Biochemist: The target is the anti-anti-sigma regulatory factor from Rhizorhapis, possibly just one domain of it.

Target sequence: MKTINLPDVIDRTVATGLALELSDALGGNDGLIINAAKVRQIGQCGLQLLVSAALTSVRREQSFAIAEPSDAFAGAVRIAGLQRHLSGHAVQAL

Starting nanobody, numbered sequentially along the chain: DVQLVESGGGLVQPGGSLRLSCAASGRTDGIVYMGWFRQAPGKEREFVVAISLSGSTYDAVSLEGRFTISRDNAKNTVYLQINSLRPEDTAVYYCASIGFTQSPSGSMWRPTVYWGQGTLVTVSS

Computed backbone of the complex, before any changes:
Amino acid sequence: MKTINLPDVIDRTVATGLALELSDALGGNDGLIINAAKVRQIGQCGLQLLVSAALTSVRREQSFAIAEPSDAFAGAVRIAGLQRHLSGHAVQAL
Amino acid sequence: DVQLVESGGGLVQPGGSLRLSCAASGRTDGIVYMGWFRQAPGKEREFVVAISLSGSTYDAVSLEGRFTISRDNAKNTVYLQINSLRPEDTAVYYCASIGFTQSPSGSMWRPTVYWGQGTLVTVSS
Repeated sequence: MKTINLPDVIDRTVATGLALELSDALGGNDGLIINAAKVRQIGQCGLQLLVSAALTSVRREQSFAIAEPSDAFAGAVRIAGLQRHLSGHAVQAL
Repeated sequence: DVQLVESGGGLVQPGGSLRLSCAASGRTDGIVYMGWFRQAPGKEREFVVAISLSGSTYDAVSLEGRFTISRDNAKNTVYLQINSLRPEDTAVYYCASIGFTQSPSGSMWRPTVYWGQGTLVTVSS
């Protein structure tokens, strides 16, 4: 079991290092926990990396979880879903 | 919570093409990917292709670009275009949606896959 602790701000520069860290962690068979407790801000690049890691874990039947998501993290994920809905979409009020 | 309905499977000759459709309904607001898996006779289910919320596509390298995914966000529908069909493409093709499900406390988010019933593609001369 590997744990990656997300920093408080995940911008494009941090996302480059995160991509390498995720790639390395996914190369193992141990499963992956992403700790999002400290996240105050995460951009779309960072979110797409985490979602891609989740897809890879599903494809390989390896466990994946996001632990302790902060309110900011949860909000960013919700906004990403709303952008999909607004562009072609089930309305947020479904 | 998510219902997936595939269509478009059938019998085709080698070299032919098919277009599969998958319409999603229900609790679709949590979906982060939609995509396709397939299971050939006697083999394990394998990933084919997926498309993200942003339109980024992810495909299995071994399929050499013969499989193209697209989506219609207004209809919550993804399409799989399969070209240059070969006998080894014979399989049941499953539509999948991938989203996060929260534990009751919200302290753990895990990816959850919802599956369609599958549509059979048979490639035979």

Structural biologist: Every structure here is a computed model, and every binding outcome is a prediction drawn from those models.

Biochemist: Rank Y58E against the starting nanobody: which binds more strongly?

Structural biologist: The variant is predicted to bind far more strongly. In CDR2, tyrosine and glutamate both rest against the target's L55, so the contacts don't explain the gain, though the pose shifts. Y58E joins the parent sequence, the design we carry forward.

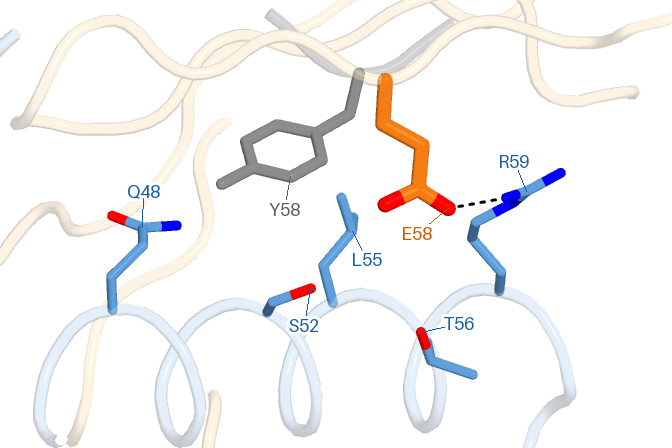
Y58E near target Q48, S52, L55 and R59, with the old side chain gray, the new one orange and target residues blue. These views use one predicted model apiece and draw its polar contacts as dashes; the text counts only contacts that most of the models share.

Biochemist: How does S52T/R110F affect the bound state?

Structural biologist: It is predicted to be destabilised. The binder's S52 hydrogen-bonds to target Q48, whereas threonine finds no lasting partner. In CDR3, phenylalanine lies against target A65 as arginine did. The pose moves, and contacts with target S52, L55 and V58 disappear. Either swap could be responsible, and neither is kept.

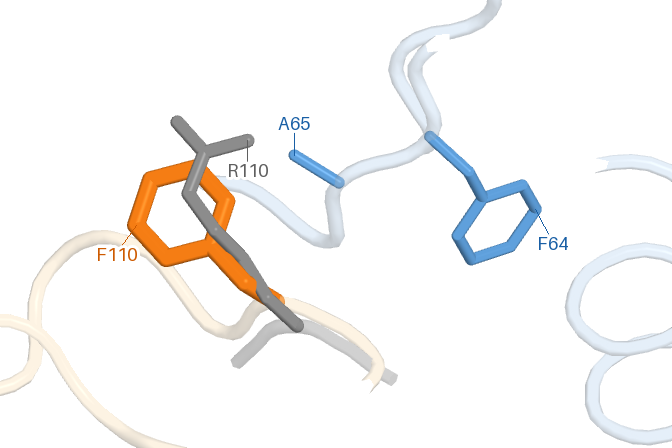
R110F beside target F64 and A65.

Biochemist: Does Y33R damage the interface?

Structural biologist: Yes, predicted binding suffers badly. This CDR1 tyrosine covers the target's V51, S52 and L55. With arginine, no reliable binding arrangement emerges, perhaps because a charge is poorly suited to that largely nonpolar helix face. The parent sequence stands.

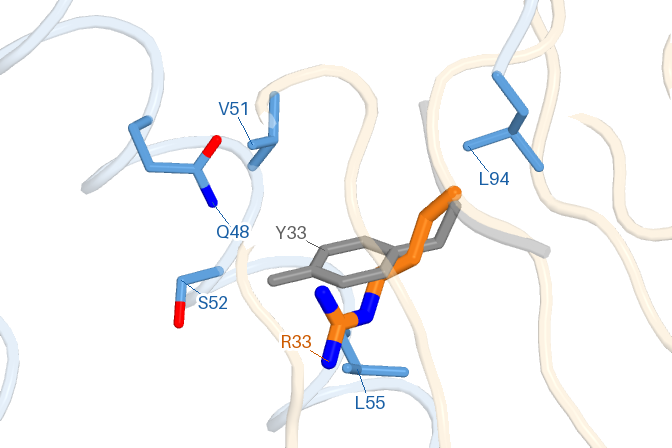
Y33R, laid onto the earlier pose, near target Q48, V51, S52 and L55.

Biochemist: Which binds more strongly, Y33A or the parent sequence?

Structural biologist: They look equivalent in the predictions. Alanine only grazes target V51, and the binder's E58 leaves target L55. However, binder F37 reaches target R59 and binder S56 hydrogen-bonds to target Q48, which may compensate. Tyrosine stays.

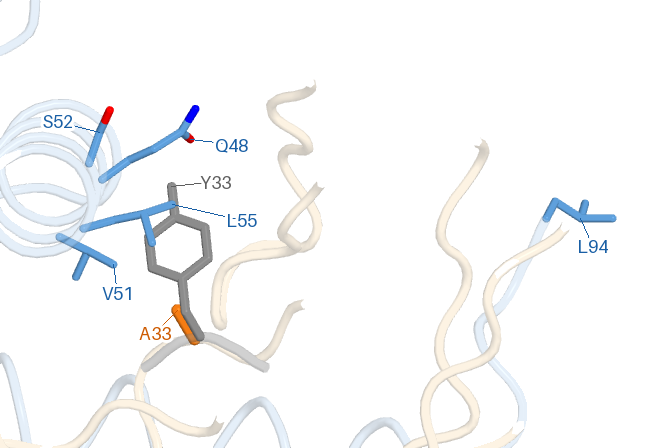
Y33A near target Q48, V51, S52 and L55.

Biochemist: What is the impact of W109F on the bound state?

Structural biologist: It is strongly destabilised in the model. This CDR3 tryptophan nestles against target P69, F73, A74 and V77. Phenylalanine keeps the backbone hydrogen bond to target I66 but loses P69, the pose shifts, and binder P111 leaves target V58. The site seems to need the larger ring system, so we retain tryptophan.

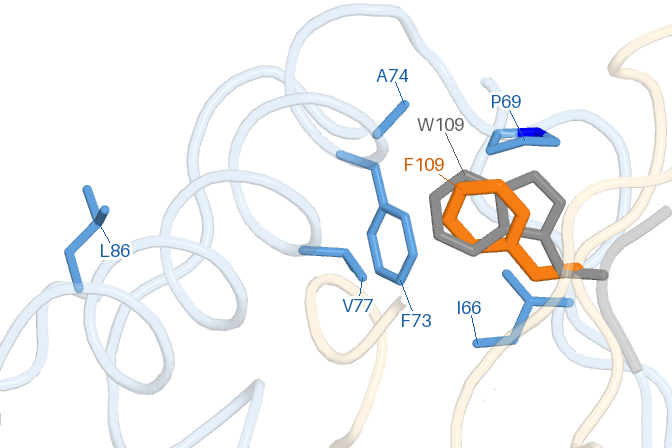
W109F among target I66, P69, F73, A74 and V77.

Biochemist: Would L53W harm binding?

Structural biologist: No, it is predicted to help greatly. Leucine in CDR2 only brushes target A80 and G81, while tryptophan spreads across L47, Q48, V51, A80 and R84. Its broad ring probably fills underused space between the target's helices. L53W enters the parent sequence.

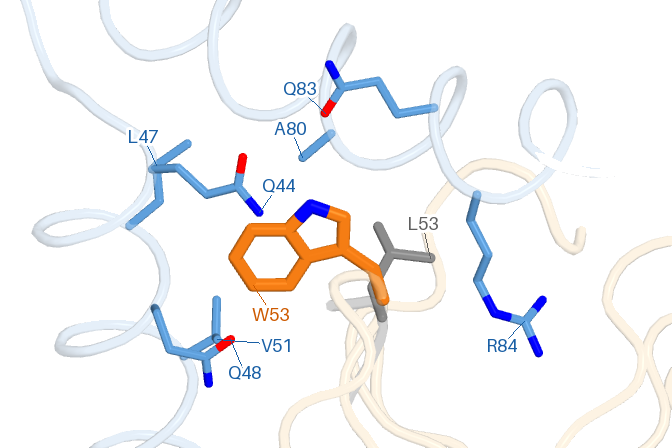
L53W near target L47, Q48, V51, A80 and R84.

Biochemist: How does F100L rank against the parent sequence?

Structural biologist: Their predicted binding is about equal. The CDR3 phenylalanine sits against target A54, F64 and I66, while leucine scarcely reaches I66. That suggests an aromatic ring is dispensable here, but with no gain the swap is left behind.

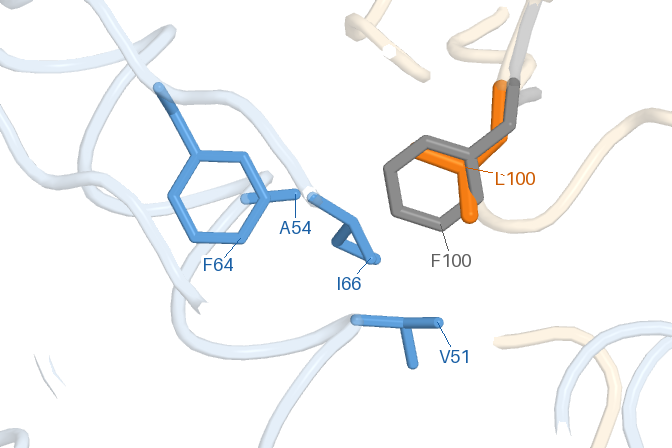
F100L near target A54, F64 and I66.

Biochemist: With W53 present, what does Y33A do to the bound state?

Structural biologist: The prediction is that it destabilises it. In this parent sequence, Y33 hydrogen-bonds to target Q48 and S52 as well as covering V51 and L55. Alanine holds none of these, and the binder's S52 also loses its bond to target Q48. Tyrosine stays; its value apparently depends on its neighbours.

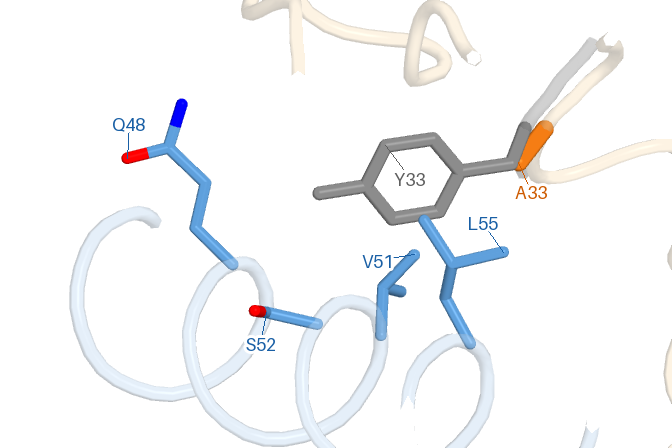
Y33A beside target Q48, V51, S52 and L55.

Biochemist: Does the binder swap S52N hurt the interface?

Structural biologist: No, predicted binding holds. Asparagine makes only glancing contact with target Q48, and the hydrogen bonds to it from binder positions 52 and 33 vanish. The backbone of binder T28 gains one to target R84, possibly offsetting the loss. We keep serine.

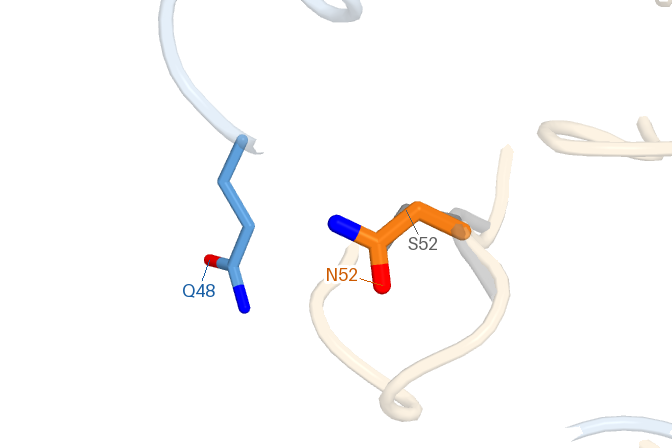
S52N beside target Q48.

Biochemist: Between P111K and the parent sequence, which is stronger?

Structural biologist: The parent sequence, by a wide predicted margin. The CDR3 proline rests on target V58 and F64, and the lysine variant has no dependable placement. Lysine brings charge to a greasy patch and removes proline's backbone restraint; either could matter. It is dropped.

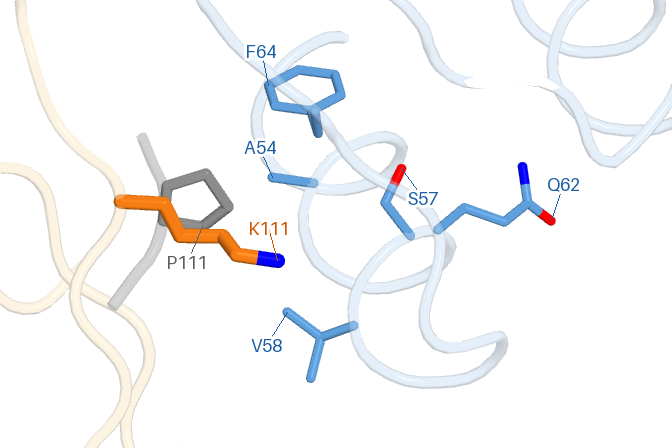
P111K, laid onto the earlier pose, near target A54, V58 and F64.

Biochemist: How would you characterise the bound state with T28R/P111F?

Structural biologist: Less stable, according to the model. In CDR1, threonine skims target H85, and arginine settles on nothing. F111 meets target A54, F64 and I66 and forms a backbone hydrogen bond with F64, but binder F100 loses A54 and F64. The rings may compete for space, though the arginine could also contribute. Neither is adopted.

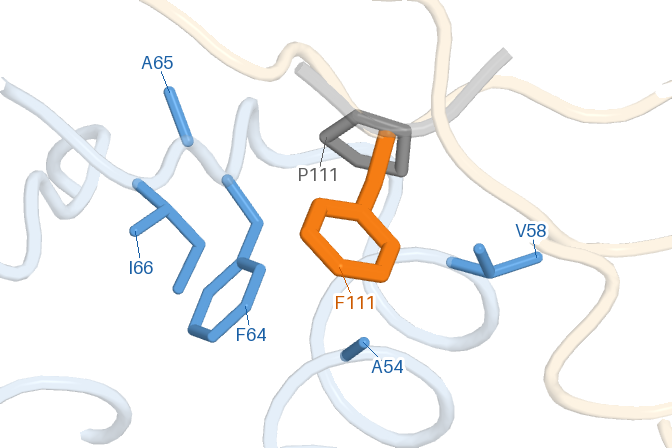
P111F near target A54, V58, F64 and I66.

Biochemist: Is Y33F/I98T damaging?

Structural biologist: Yes, severely so in the prediction. Lacking the hydroxyl, F33 loses the hydrogen bonds to target Q48 and S52 and lies on A54, L55 and V58 in a shifted pose. In CDR3, isoleucine covers target L55 and V58, whereas the smaller, polar threonine hardly reaches V58. Their effects can't be separated, and both are discarded.

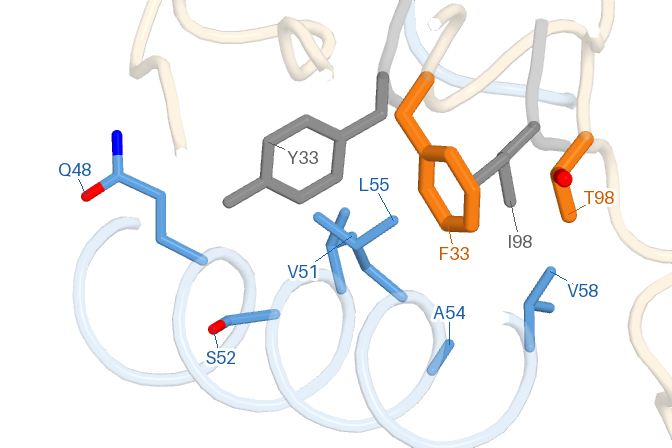
Y33F/I98T near target Q48, S52, A54, L55 and V58.

Biochemist: Rank W53V against the parent sequence.

Structural biologist: The parent sequence is predicted to bind more strongly. Valine retains target R84 but gives up L47, Q48, V51 and A80, presumably being too short to span the helices. Tryptophan remains.

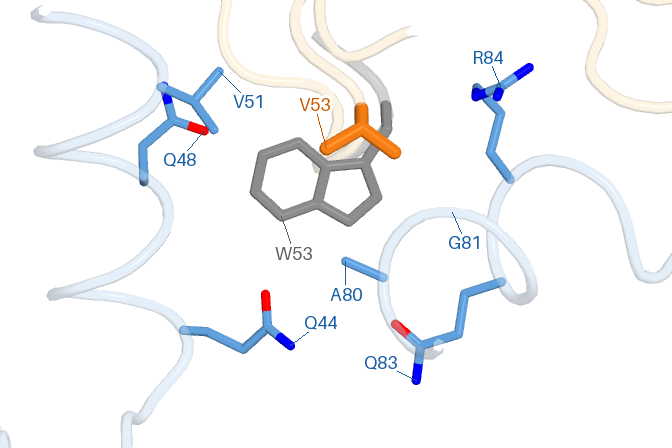
W53V near target Q48, V51, A80 and R84.

Biochemist: What happens to the bound state with S52L/S107Y?

Structural biologist: It is predicted to be much less stable. Leucine touches target Q48 but cannot hydrogen-bond through its side chain, and binder Y33 loses its own bond there. In CDR3, Y107 preserves the backbone bond to target E68 and adds further hydrogen bonding and packing with it. Disruption around Q48 may outweigh that, but neither swap is tested alone. Both are set aside.

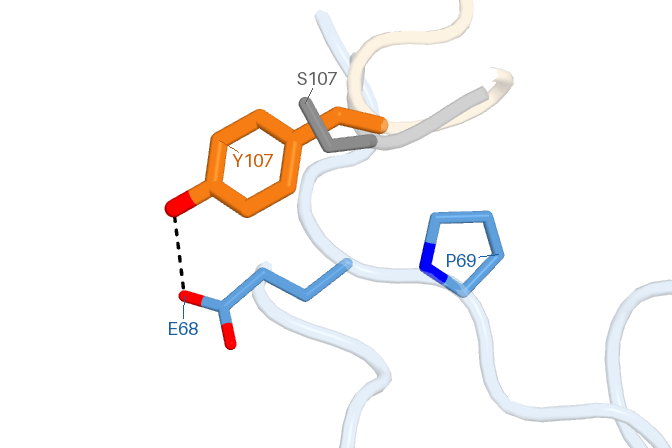
S107Y beside target E68 and P69.

Biochemist: Does S54F/F100W weaken the interface?

Structural biologist: No, binding is expected to benefit. In CDR2, F54 trades serine's hydrogen bond to target Q48 for packing against Q44, L47, Q48 and A80. Binder W53 leaves Q48 and picks up target V77 and G81. W100 keeps the old ring's partners, target A54, F64 and I66. Broader nonpolar coverage is a plausible explanation, but the credit belongs to the pair, and both join the parent sequence.

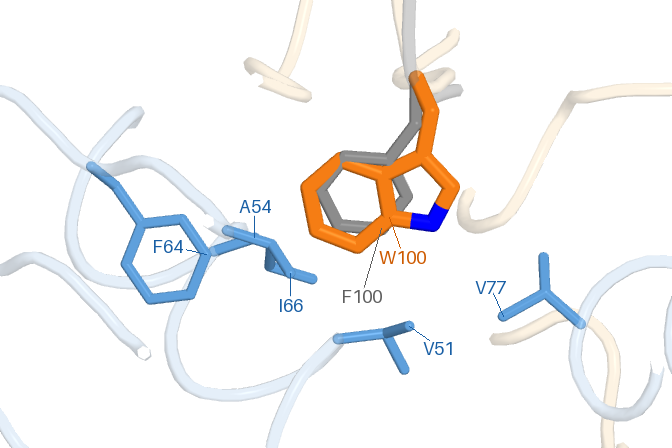
F100W near target A54, F64, I66 and V77.

Biochemist: Which binds better, W53L/I98L or the parent sequence?

Structural biologist: Neither, as far as the predictions show. L53 keeps target A80 and R84 but loses V51, V77 and G81. L98 holds target L55 and exchanges V58 for A54. Binder F54 may now make tryptophan less necessary, or L98 may compensate. The parent sequence is unchanged.

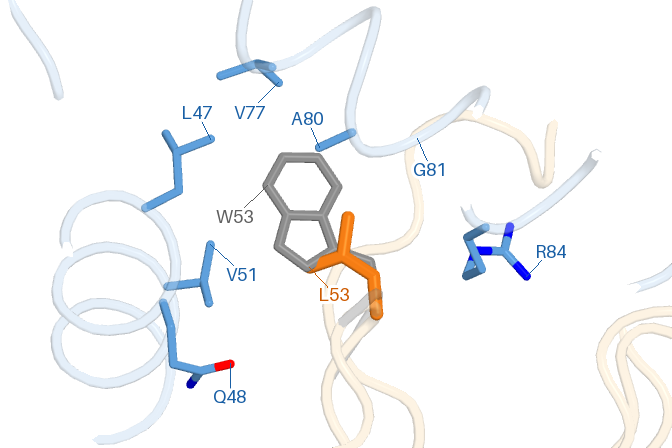
W53L near target V51, V77, A80, G81 and R84.

Biochemist: And the impact of I31Q/S52G on the bound state?

Structural biologist: The model has it destabilised. In CDR1, glutamine hydrogen-bonds to target R84, which isoleucine only grazes, but binder N76 loses its bond to that arginine. Glycine gives up serine's bond to target Q48, and binder S56 also leaves Q48. The new bond may merely replace an old one, though neither swap can be singled out. Neither is kept.

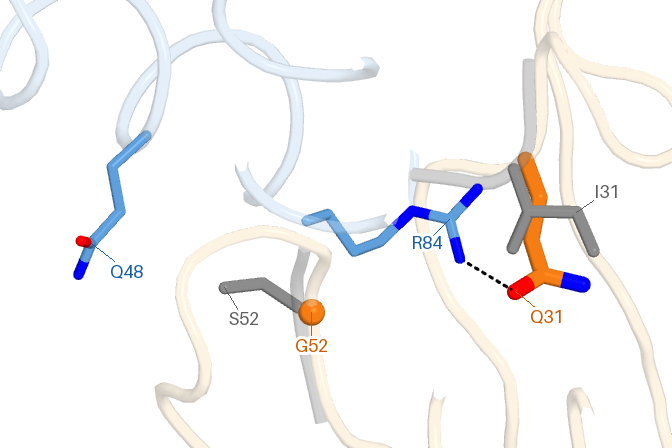
I31Q/S52G near target Q48 and R84.

Biochemist: Which design comes out best overall?

Structural biologist: The one carrying L53W/S54F/Y58E/F100W. It is predicted to bind far better than the starting nanobody, with a confidently modelled interface.

Final sequence: DVQLVESGGGLVQPGGSLRLSCAASGRTDGIVYMGWFRQAPGKEREFVVAISWFGSTEDAVSLEGRFTISRDNAKNTVYLQINSLRPEDTAVYYCASIGWTQSPSGSMWRPTVYWGQGTLVTVSS

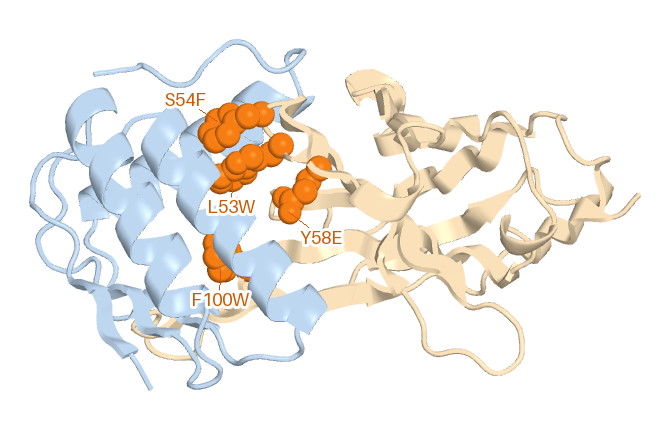
The final complex, with the target pale blue, the binder pale orange and side chains that differ from the start as orange spheres.

Biochemist: So what does this target want from a binder?

Structural biologist: The predictions favor broad nonpolar coverage with well-placed polar groups. In CDR3, they favor W109 against target P69, F73, A74 and V77, with backbone bonds to target I66 and E68. Binder P111 and hydrophobic residues at 98 and 100 cover the patch formed by target A54, L55, V58, F64 and I66, with some latitude in size at 100.

In CDR2, they favor aromatic rings at 53 and 54 across the helices bearing target L47 and A80, and glutamate over tyrosine at 58. Near target Q48, they favor the binder's Y33 and a small polar residue at 52, either serine or asparagine.

They argue against arginine at binder position 33, lysine at 111, valine at 53 and a smaller ring at 109. They also caution against judging a swap by its new contacts alone, since its neighbours may be losing theirs.